Designing a minibinder against an Arthrobacter Hpt domain

The target is an Hpt domain-containing protein from Arthrobacter, and the sequence used here may be just one domain of it. Its binding site is a largely helical surface that mixes nonpolar side chains with polar and charged ones.

Target sequence: MTRRCPPLMSLGQLHDLEDSLGGETEACKGFVSNFVDMWTGRFQRLSTAIRTEDLDGAMDAALSLCAASHMVGAKRLEQCAEELIGMLRTGCLQQASMALPSMGRCGRETVHRLVEDYVMRA

Starting design, an 85-residue minibinder: MKEVKKEFKKLKKKFNVDKESLKAVARKLKKLPDVPAEGLIELLVYLVSKKNNFTDEQTEQFGIELKKIFKNPEDFKIVLKEVLK

Folding the sequences together gives this model.
Amino acid sequence: MTRRCPPLMSLGQLHDLEDSLGGETEACKGFVSNFVDMWTGRFQRLSTAIRTEDLDGAMDAALSLCAASHMVGAKRLEQCAEELIGMLRTGCLQQASMALPSMGRCGRETVHRLVEDYVMRA
Amino acid sequence: MKEVKKEFKKLKKKFNVDKESLKAVARKLKKLPDVPAEGLIELLVYLVSKKNNFTDEQTEQFGIELKKIFKNPEDFKIVLKEVLK
Repeated sequence: MTRRCPPLMSLGQLHDLEDSLGGETEACKGFVSNFVDMWTGRFQRLSTAIRTEDLDGAMDAALSLCAASHMVGAKRLEQCAEELIGMLRTGCLQQASMALPSMGRCGRETVHRLVEDYVMRA
Repeated sequence: MKEVKKEFKKLKKKFNVDKESLKAVARKLKKLPDVPAEGLIELLVYLVSKKNNFTDEQTEQFGIELKKIFKNPEDFKIVLKEVLK
């Protein structure tokens, strides 16, 4: 039995966001570029909160990352964040800490793909 | 809800958020009916930061404080409607 793995990103969802913003492609690319630029800091804030057993801080960081991932169509990273949120809600900080390396790799792949396939494309 | 509105007003003052820039952002977000409240918060933080020329540190801190105000993120949608009044 294999786990279903969502796609890394959804261009369709990004185009839906563009339409919602009144077709302002540059504004949408700016929003996505901001996500890309903030990824490392957001991940480090989450990691630090988990390491220092700051459960409230970790939950805030994970919820924020989940919402941001949803908005930019980062479907796989969104799922990673949702799974982490579940661990944090049950107080499973050790499990959450063990999930961080995989989430970090997913995030780095996601931001690379967003730049290559959306931000840098016309 | 009364205390959420009071805290939001304090945050606007702390970050010197221009009233008209906030109304412009709220108008754009109103067009997004199926977006989760948490996502609307992310968009508001980004758009406000650009219109008010926040540094990256100001943007991050504004977002953190805004999310603390809205323990129930759906309350954010209500406050957003009141900005347009």

All structures here are models, and every effect on binding is an estimate that no experiment has tested.

At the start, binder helix 3 lies across the site. Its L43 rests on target F31 and M71, its Y46 on target G30, F31 and N34, and its E42 forms a salt bridge with target R42. Helix 2 and the following loop add further contacts. Each candidate is made from the best design so far and compared with it.

The first candidate changes G to V at position 39 in binder helix 3, where glycine only grazes target A67 and M71. It is predicted to bind worse, and the starting design stays. The model finds no reliable pose for it. Glycine lets a helix approach another surface closely, so a branched valine probably lacks room here.

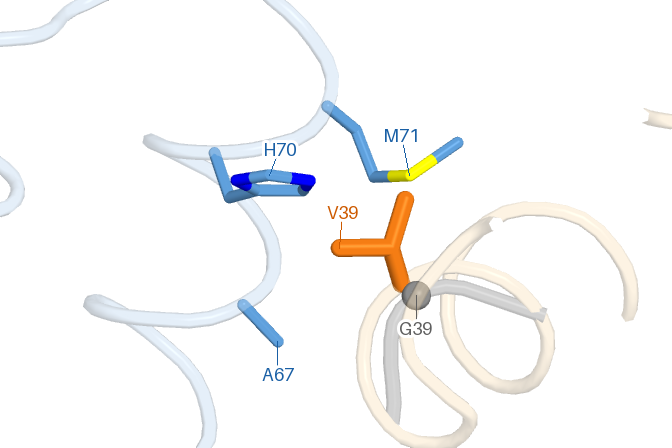
G to V at position 39, overlaid on the earlier pose near A67, H70 and M71, with the old side chain gray, the new one orange and target residues blue. The close-ups each come from a single predicted structure, whose polar contacts are dashed; the text follows the consensus of the predictions, so the two can differ.

Next comes K to R at position 31 in binder helix 2, where lysine brushes target S20. Predicted binding is about the same, and lysine is kept. Arginine makes the same faint contact, so one long positive side chain seems to serve as well as the other.

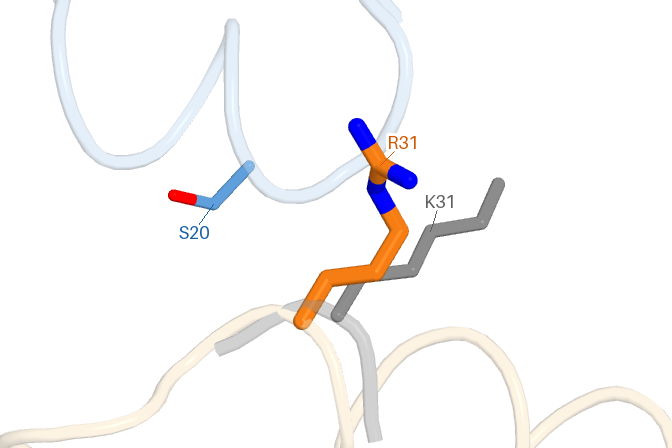
K to R at position 31, with target S20.

In the loop after helix 2, binder L32 sits against target S20. Changing L to Y at position 32 is expected to enhance affinity greatly, and this becomes the best design so far. Tyrosine lies against target D16 and hydrogen-bonds to it, which leucine's side chain cannot do. The pose also shifts: binder A24 meets target L21, and binder R27 contacts target S20 and hydrogen-bonds to its backbone, while binder K28 loses a salt bridge to target E24. The gain probably reflects both the polar contact and the new seating of helix 2.

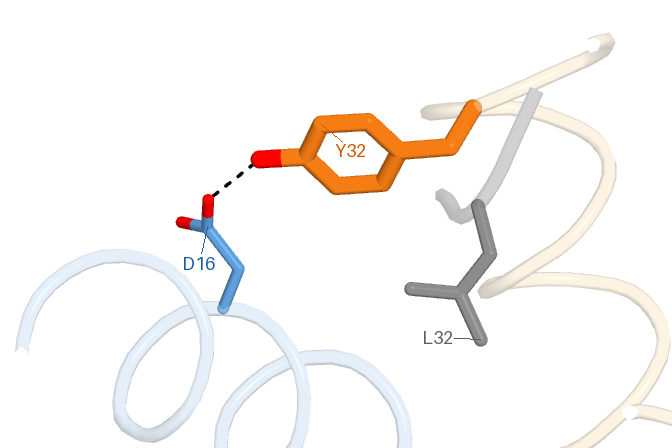
L to Y at position 32 near target D16, with the old binder overlaid on the new pose.

Binder L47, in helix 3, rests on target L21. A candidate with L to I at position 47 is inferior by the score and is dropped. Isoleucine still reaches L21, and binder Y46 gains contact with target A27, but binder A24 and R27 lose their hold on target L21 and S20. Branching closer to the backbone may disturb how the two binder helices sit together on the target.

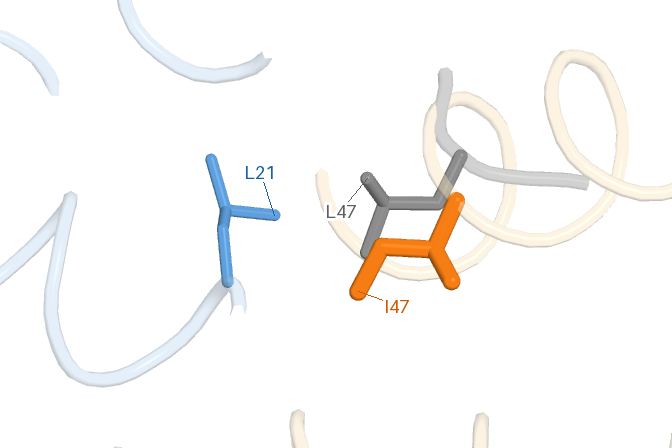
L to I at position 47, with target L21.

The following substitution is R to I at position 27 in binder helix 2, where arginine touches target S20 and hydrogen-bonds to its backbone. Affinity is expected to fall, so arginine stays. Isoleucine keeps the contact but has no side-chain donor, and the missing hydrogen bond is the likely cost.

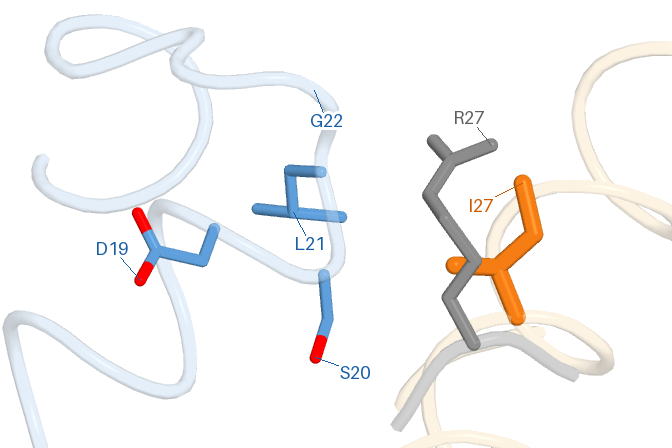
R to I at position 27, with target D19, S20, L21 and G22.

Binder P36 lies in the loop, against target A67 and H70. With P to N at position 36, the design is predicted to bind worse, and proline is retained. Asparagine touches the same residues, and contacts even appear elsewhere, including a salt bridge from binder K31 to target D19. The contacts do not explain the loss, though proline's rigid ring may help hold the loop in shape.

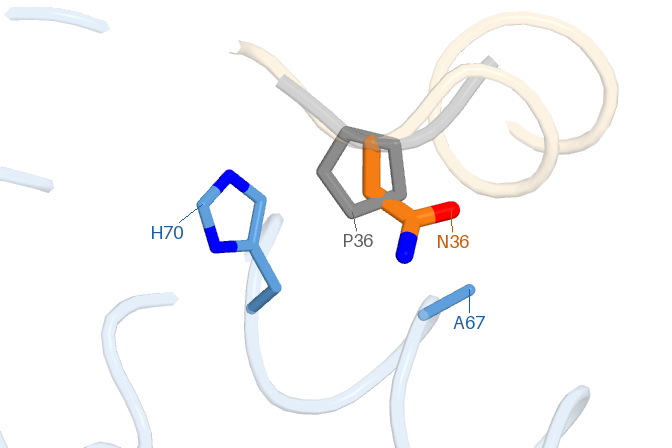
P to N at position 36, with target A67 and H70.

Another candidate changes L to F at position 47, replacing the binder leucine that rests on target L21. It is inferior by the score and is set aside. The ring reaches target L21 and A27, but binder R27 loses its contacts with target S20, and binder K31 trades a salt bridge with target D16 for one with D19. Both replacements for L47 cost the R27 hydrogen bond, suggesting that leucine's shape helps keep helix 2 seated.

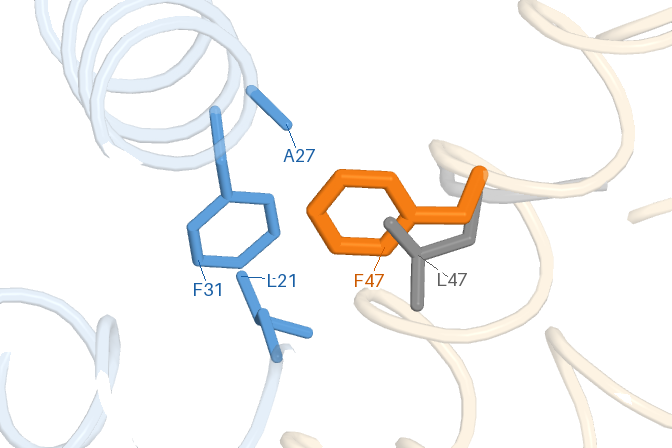
L to F at position 47, with target L21, A27 and F31.

In helix 2, binder K28 now leans on target M71. Changing K to T at position 28 leaves expected affinity about level, and the substitution is not kept. Threonine only skims target L17, S20 and M71, while binder K31 gains contacts with target D16 and D19. Lysine's charge appears dispensable here.

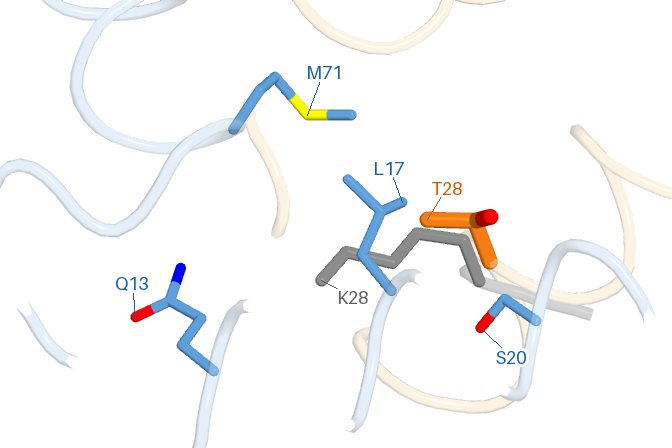
K to T at position 28, with target Q13, L17, S20 and M71.

The next candidate has K to H at position 28, again replacing the lysine against target M71. It is far superior by the score and becomes the best design so far. Histidine presses against target L17, S20 and M71 and hydrogen-bonds to S20, while binder K31 settles against target D16. A compact ring with polar nitrogens seems to suit this partly greasy, partly polar spot, filling space that threonine hardly reaches and making a bond that lysine did not.

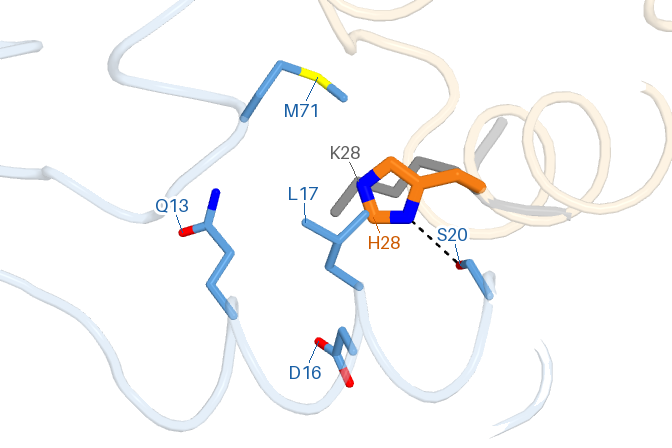
K to H at position 28, with target Q13, D16, L17, S20 and M71.

Three substitutions then come together: K to Y at position 31, V to Y at position 35 and E to Y at position 38. Binder K31 touches target D16 and forms a salt bridge with D19, the loop's V35 rests on target H70, and E38 in helix 3 grazes target L63 and A67. The candidate is predicted to bind far worse and is discarded. No dependable pose emerges. Three large rings may crowd the interface, and two charges are gone, but no single substitution can be blamed.

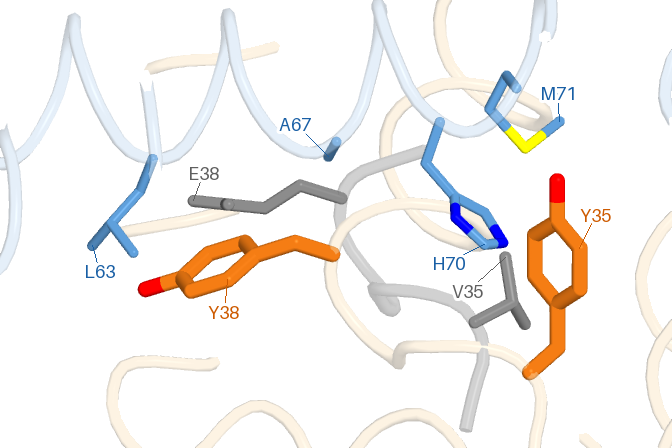
V to Y at position 35 and E to Y at position 38, with target L63, A67, H70 and M71.

Another combination is A to M at position 24, V to H at position 35 and Y to W at position 46. Binder A24 contacts target L21, and V35 contacts target H70. Binder Y46 covers target A27, G30, F31 and N34 and hydrogen-bonds to the backbone of A27 and F31. The set is expected to reduce affinity sharply and is not carried forward. All three new residues keep the old packing partners, and histidine adds target M71, but tryptophan lacks tyrosine's hydrogen bonds. Each side chain is larger, so strain is plausible, although the contacts do not settle the cause.

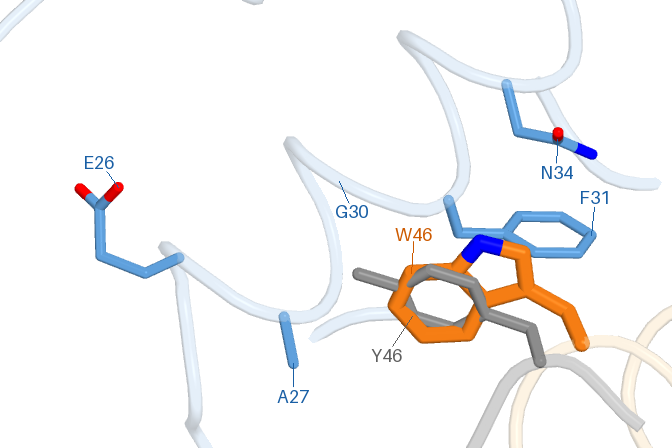
Y to W at position 46, with target E26, A27, G30, F31 and N34.

A single substitution, Y to F at position 46, removes the hydroxyl from that same binder residue, which lies over target A27, G30, F31 and N34. Predicted binding hardly changes, and tyrosine stays for now. Phenylalanine keeps only target G30 and F31 and makes neither backbone hydrogen bond. The ring's packing therefore seems to be what counts, and losing those bonds is unlikely by itself to explain the previous candidate.

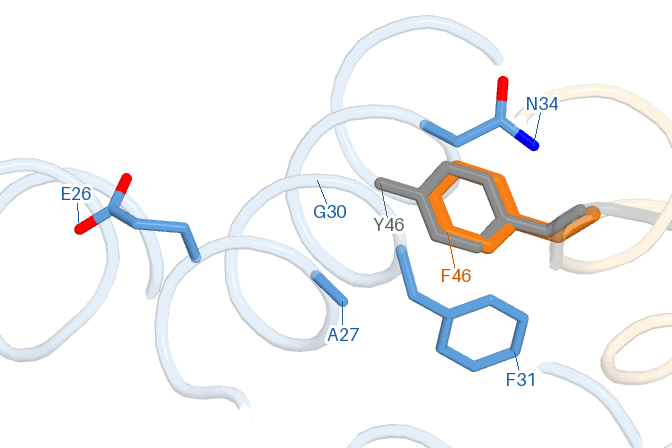
Y to F at position 46, with target E26, A27, G30, F31 and N34.

Binder F62, in helix 4, has no lasting contact with the target. The candidate with F to L at position 62 is comparable by the score and is not adopted. Leucine also stays clear of the target, which probably explains the tolerance.

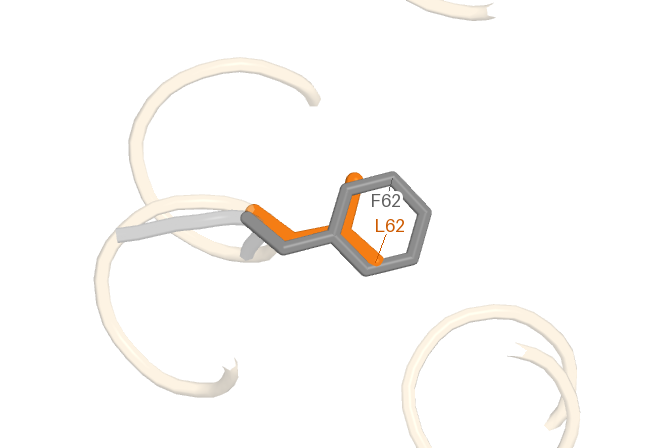
F to L at position 62, with no target residue near enough to draw.

Next is I to M at position 41, a binder residue in helix 3 that does not consistently touch the target. Expected affinity is essentially unchanged, so isoleucine remains. Methionine finds no partner either, even though neighboring E42 and L43 belong to the interface.

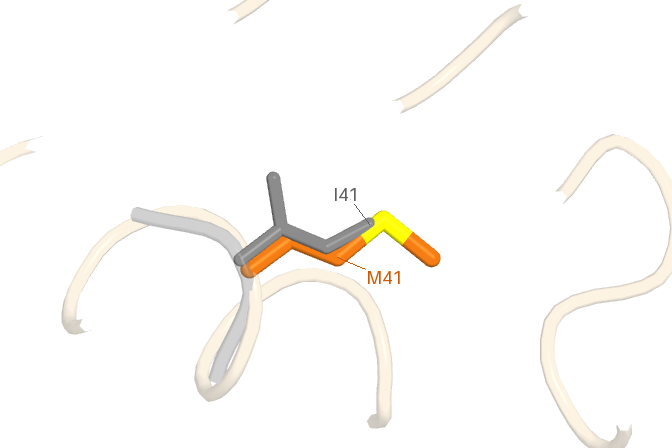
I to M at position 41, with no target residue near enough to draw.

One candidate alters helix 3 with G to N at position 39, L to E at position 40 and E to D at position 42. Binder G39 skims target A67 and M71, L40 skims M71, and E42 pairs with target R42. The result is far inferior by the score and is dropped. The model cannot place it with confidence. Asparagine may crowd position 39 as valine seemed to, glutamate puts a charge beside a nonpolar methionine, and aspartate may be too short for the salt bridge. These effects cannot be separated here.

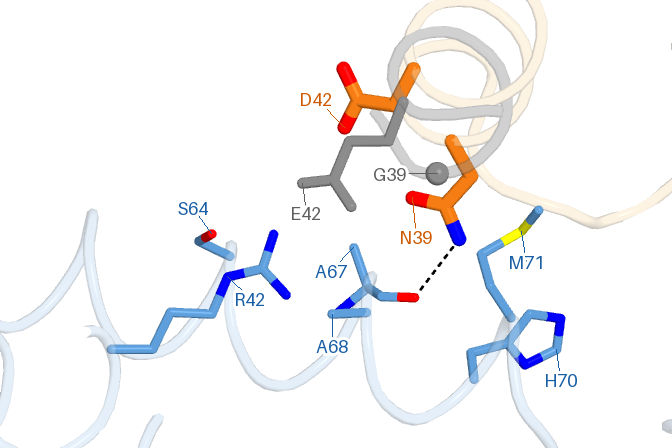
G to N at position 39 and E to D at position 42, with target R42, S64, A67, A68, H70 and M71.

In the binder loop, D34 makes no persistent target contact. With D to S at position 34, predicted binding is much as before, and aspartate is kept. Serine likewise has no steady partner, so this charge seems to matter little.

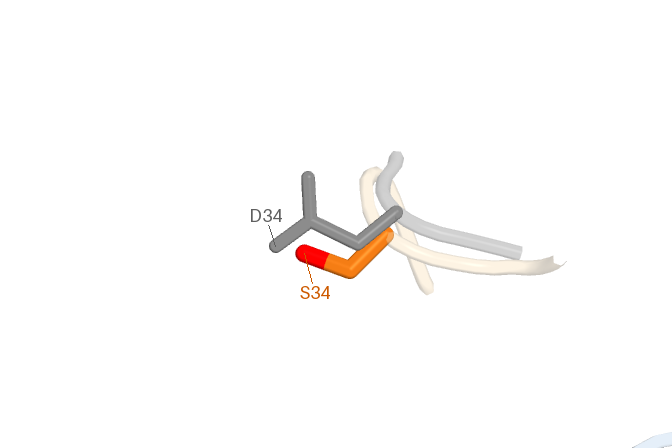
D to S at position 34, with no target residue near enough to draw.

A further candidate combines Y to D at position 32, V to A at position 35 and Y to F at position 46. Binder Y32 touches target Q13 and D16 and hydrogen-bonds to D16, V35 rests on target H70, and Y46 covers the patch around target G30 and F31. This candidate is predicted to bind better and becomes the best design so far. Aspartate hydrogen-bonds to target Q13 and H70, alanine lightly touches target H70 and M71, and phenylalanine keeps G30 and F31. Since Y to F alone made little difference, the gain probably involves the loop, where smaller side chains may allow the new polar bonds. Neither loop substitution is tested alone, so neither earns separate credit.

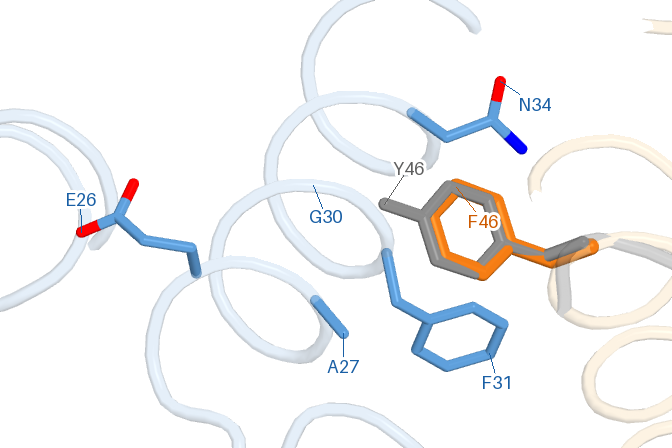
Y to F at position 46, with target E26, A27, G30, F31 and N34.

That candidate is the best overall. It differs from the start by H28, D32, A35 and F46, is predicted to bind far better, and has a confidently modeled interface.

Final sequence: MKEVKKEFKKLKKKFNVDKESLKAVARHLKKDPDAPAEGLIELLVFLVSKKNNFTDEQTEQFGIELKKIFKNPEDFKIVLKEVLK

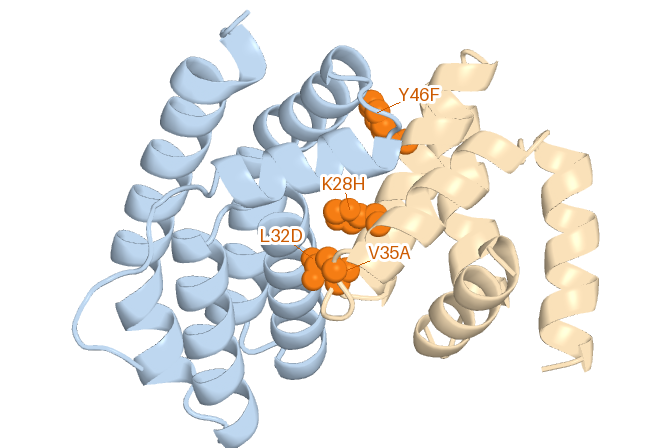
The final complex, with the target pale blue, the binder pale orange and the side chains that differ from the start as orange spheres.

The predictions favor a binder that pairs close nonpolar packing with well-placed hydrogen bonds. Along helix 3, L43 covers target L17, F31 and M71, a tyrosine or phenylalanine at position 46 lies over target G30 and F31, and leucine at position 47 meets target L21. Beside them, binder E42 pairs with target R42 and E38 hydrogen-bonds to target S64, though neither is tested alone.

On helix 2, the models favor histidine at position 28, against target L17 and S20, and arginine at position 27, bonding to the S20 backbone. In the loop they favor proline at position 36 and a hydrogen-bonding side chain at position 32, either tyrosine facing target D16 or, alongside A35, aspartate facing target Q13 and H70. They argue against enlarging G39, reshaping L47 or adding several bulky side chains at once, and they show little to gain from the substitutions tried at binder positions 34, 41 and 62.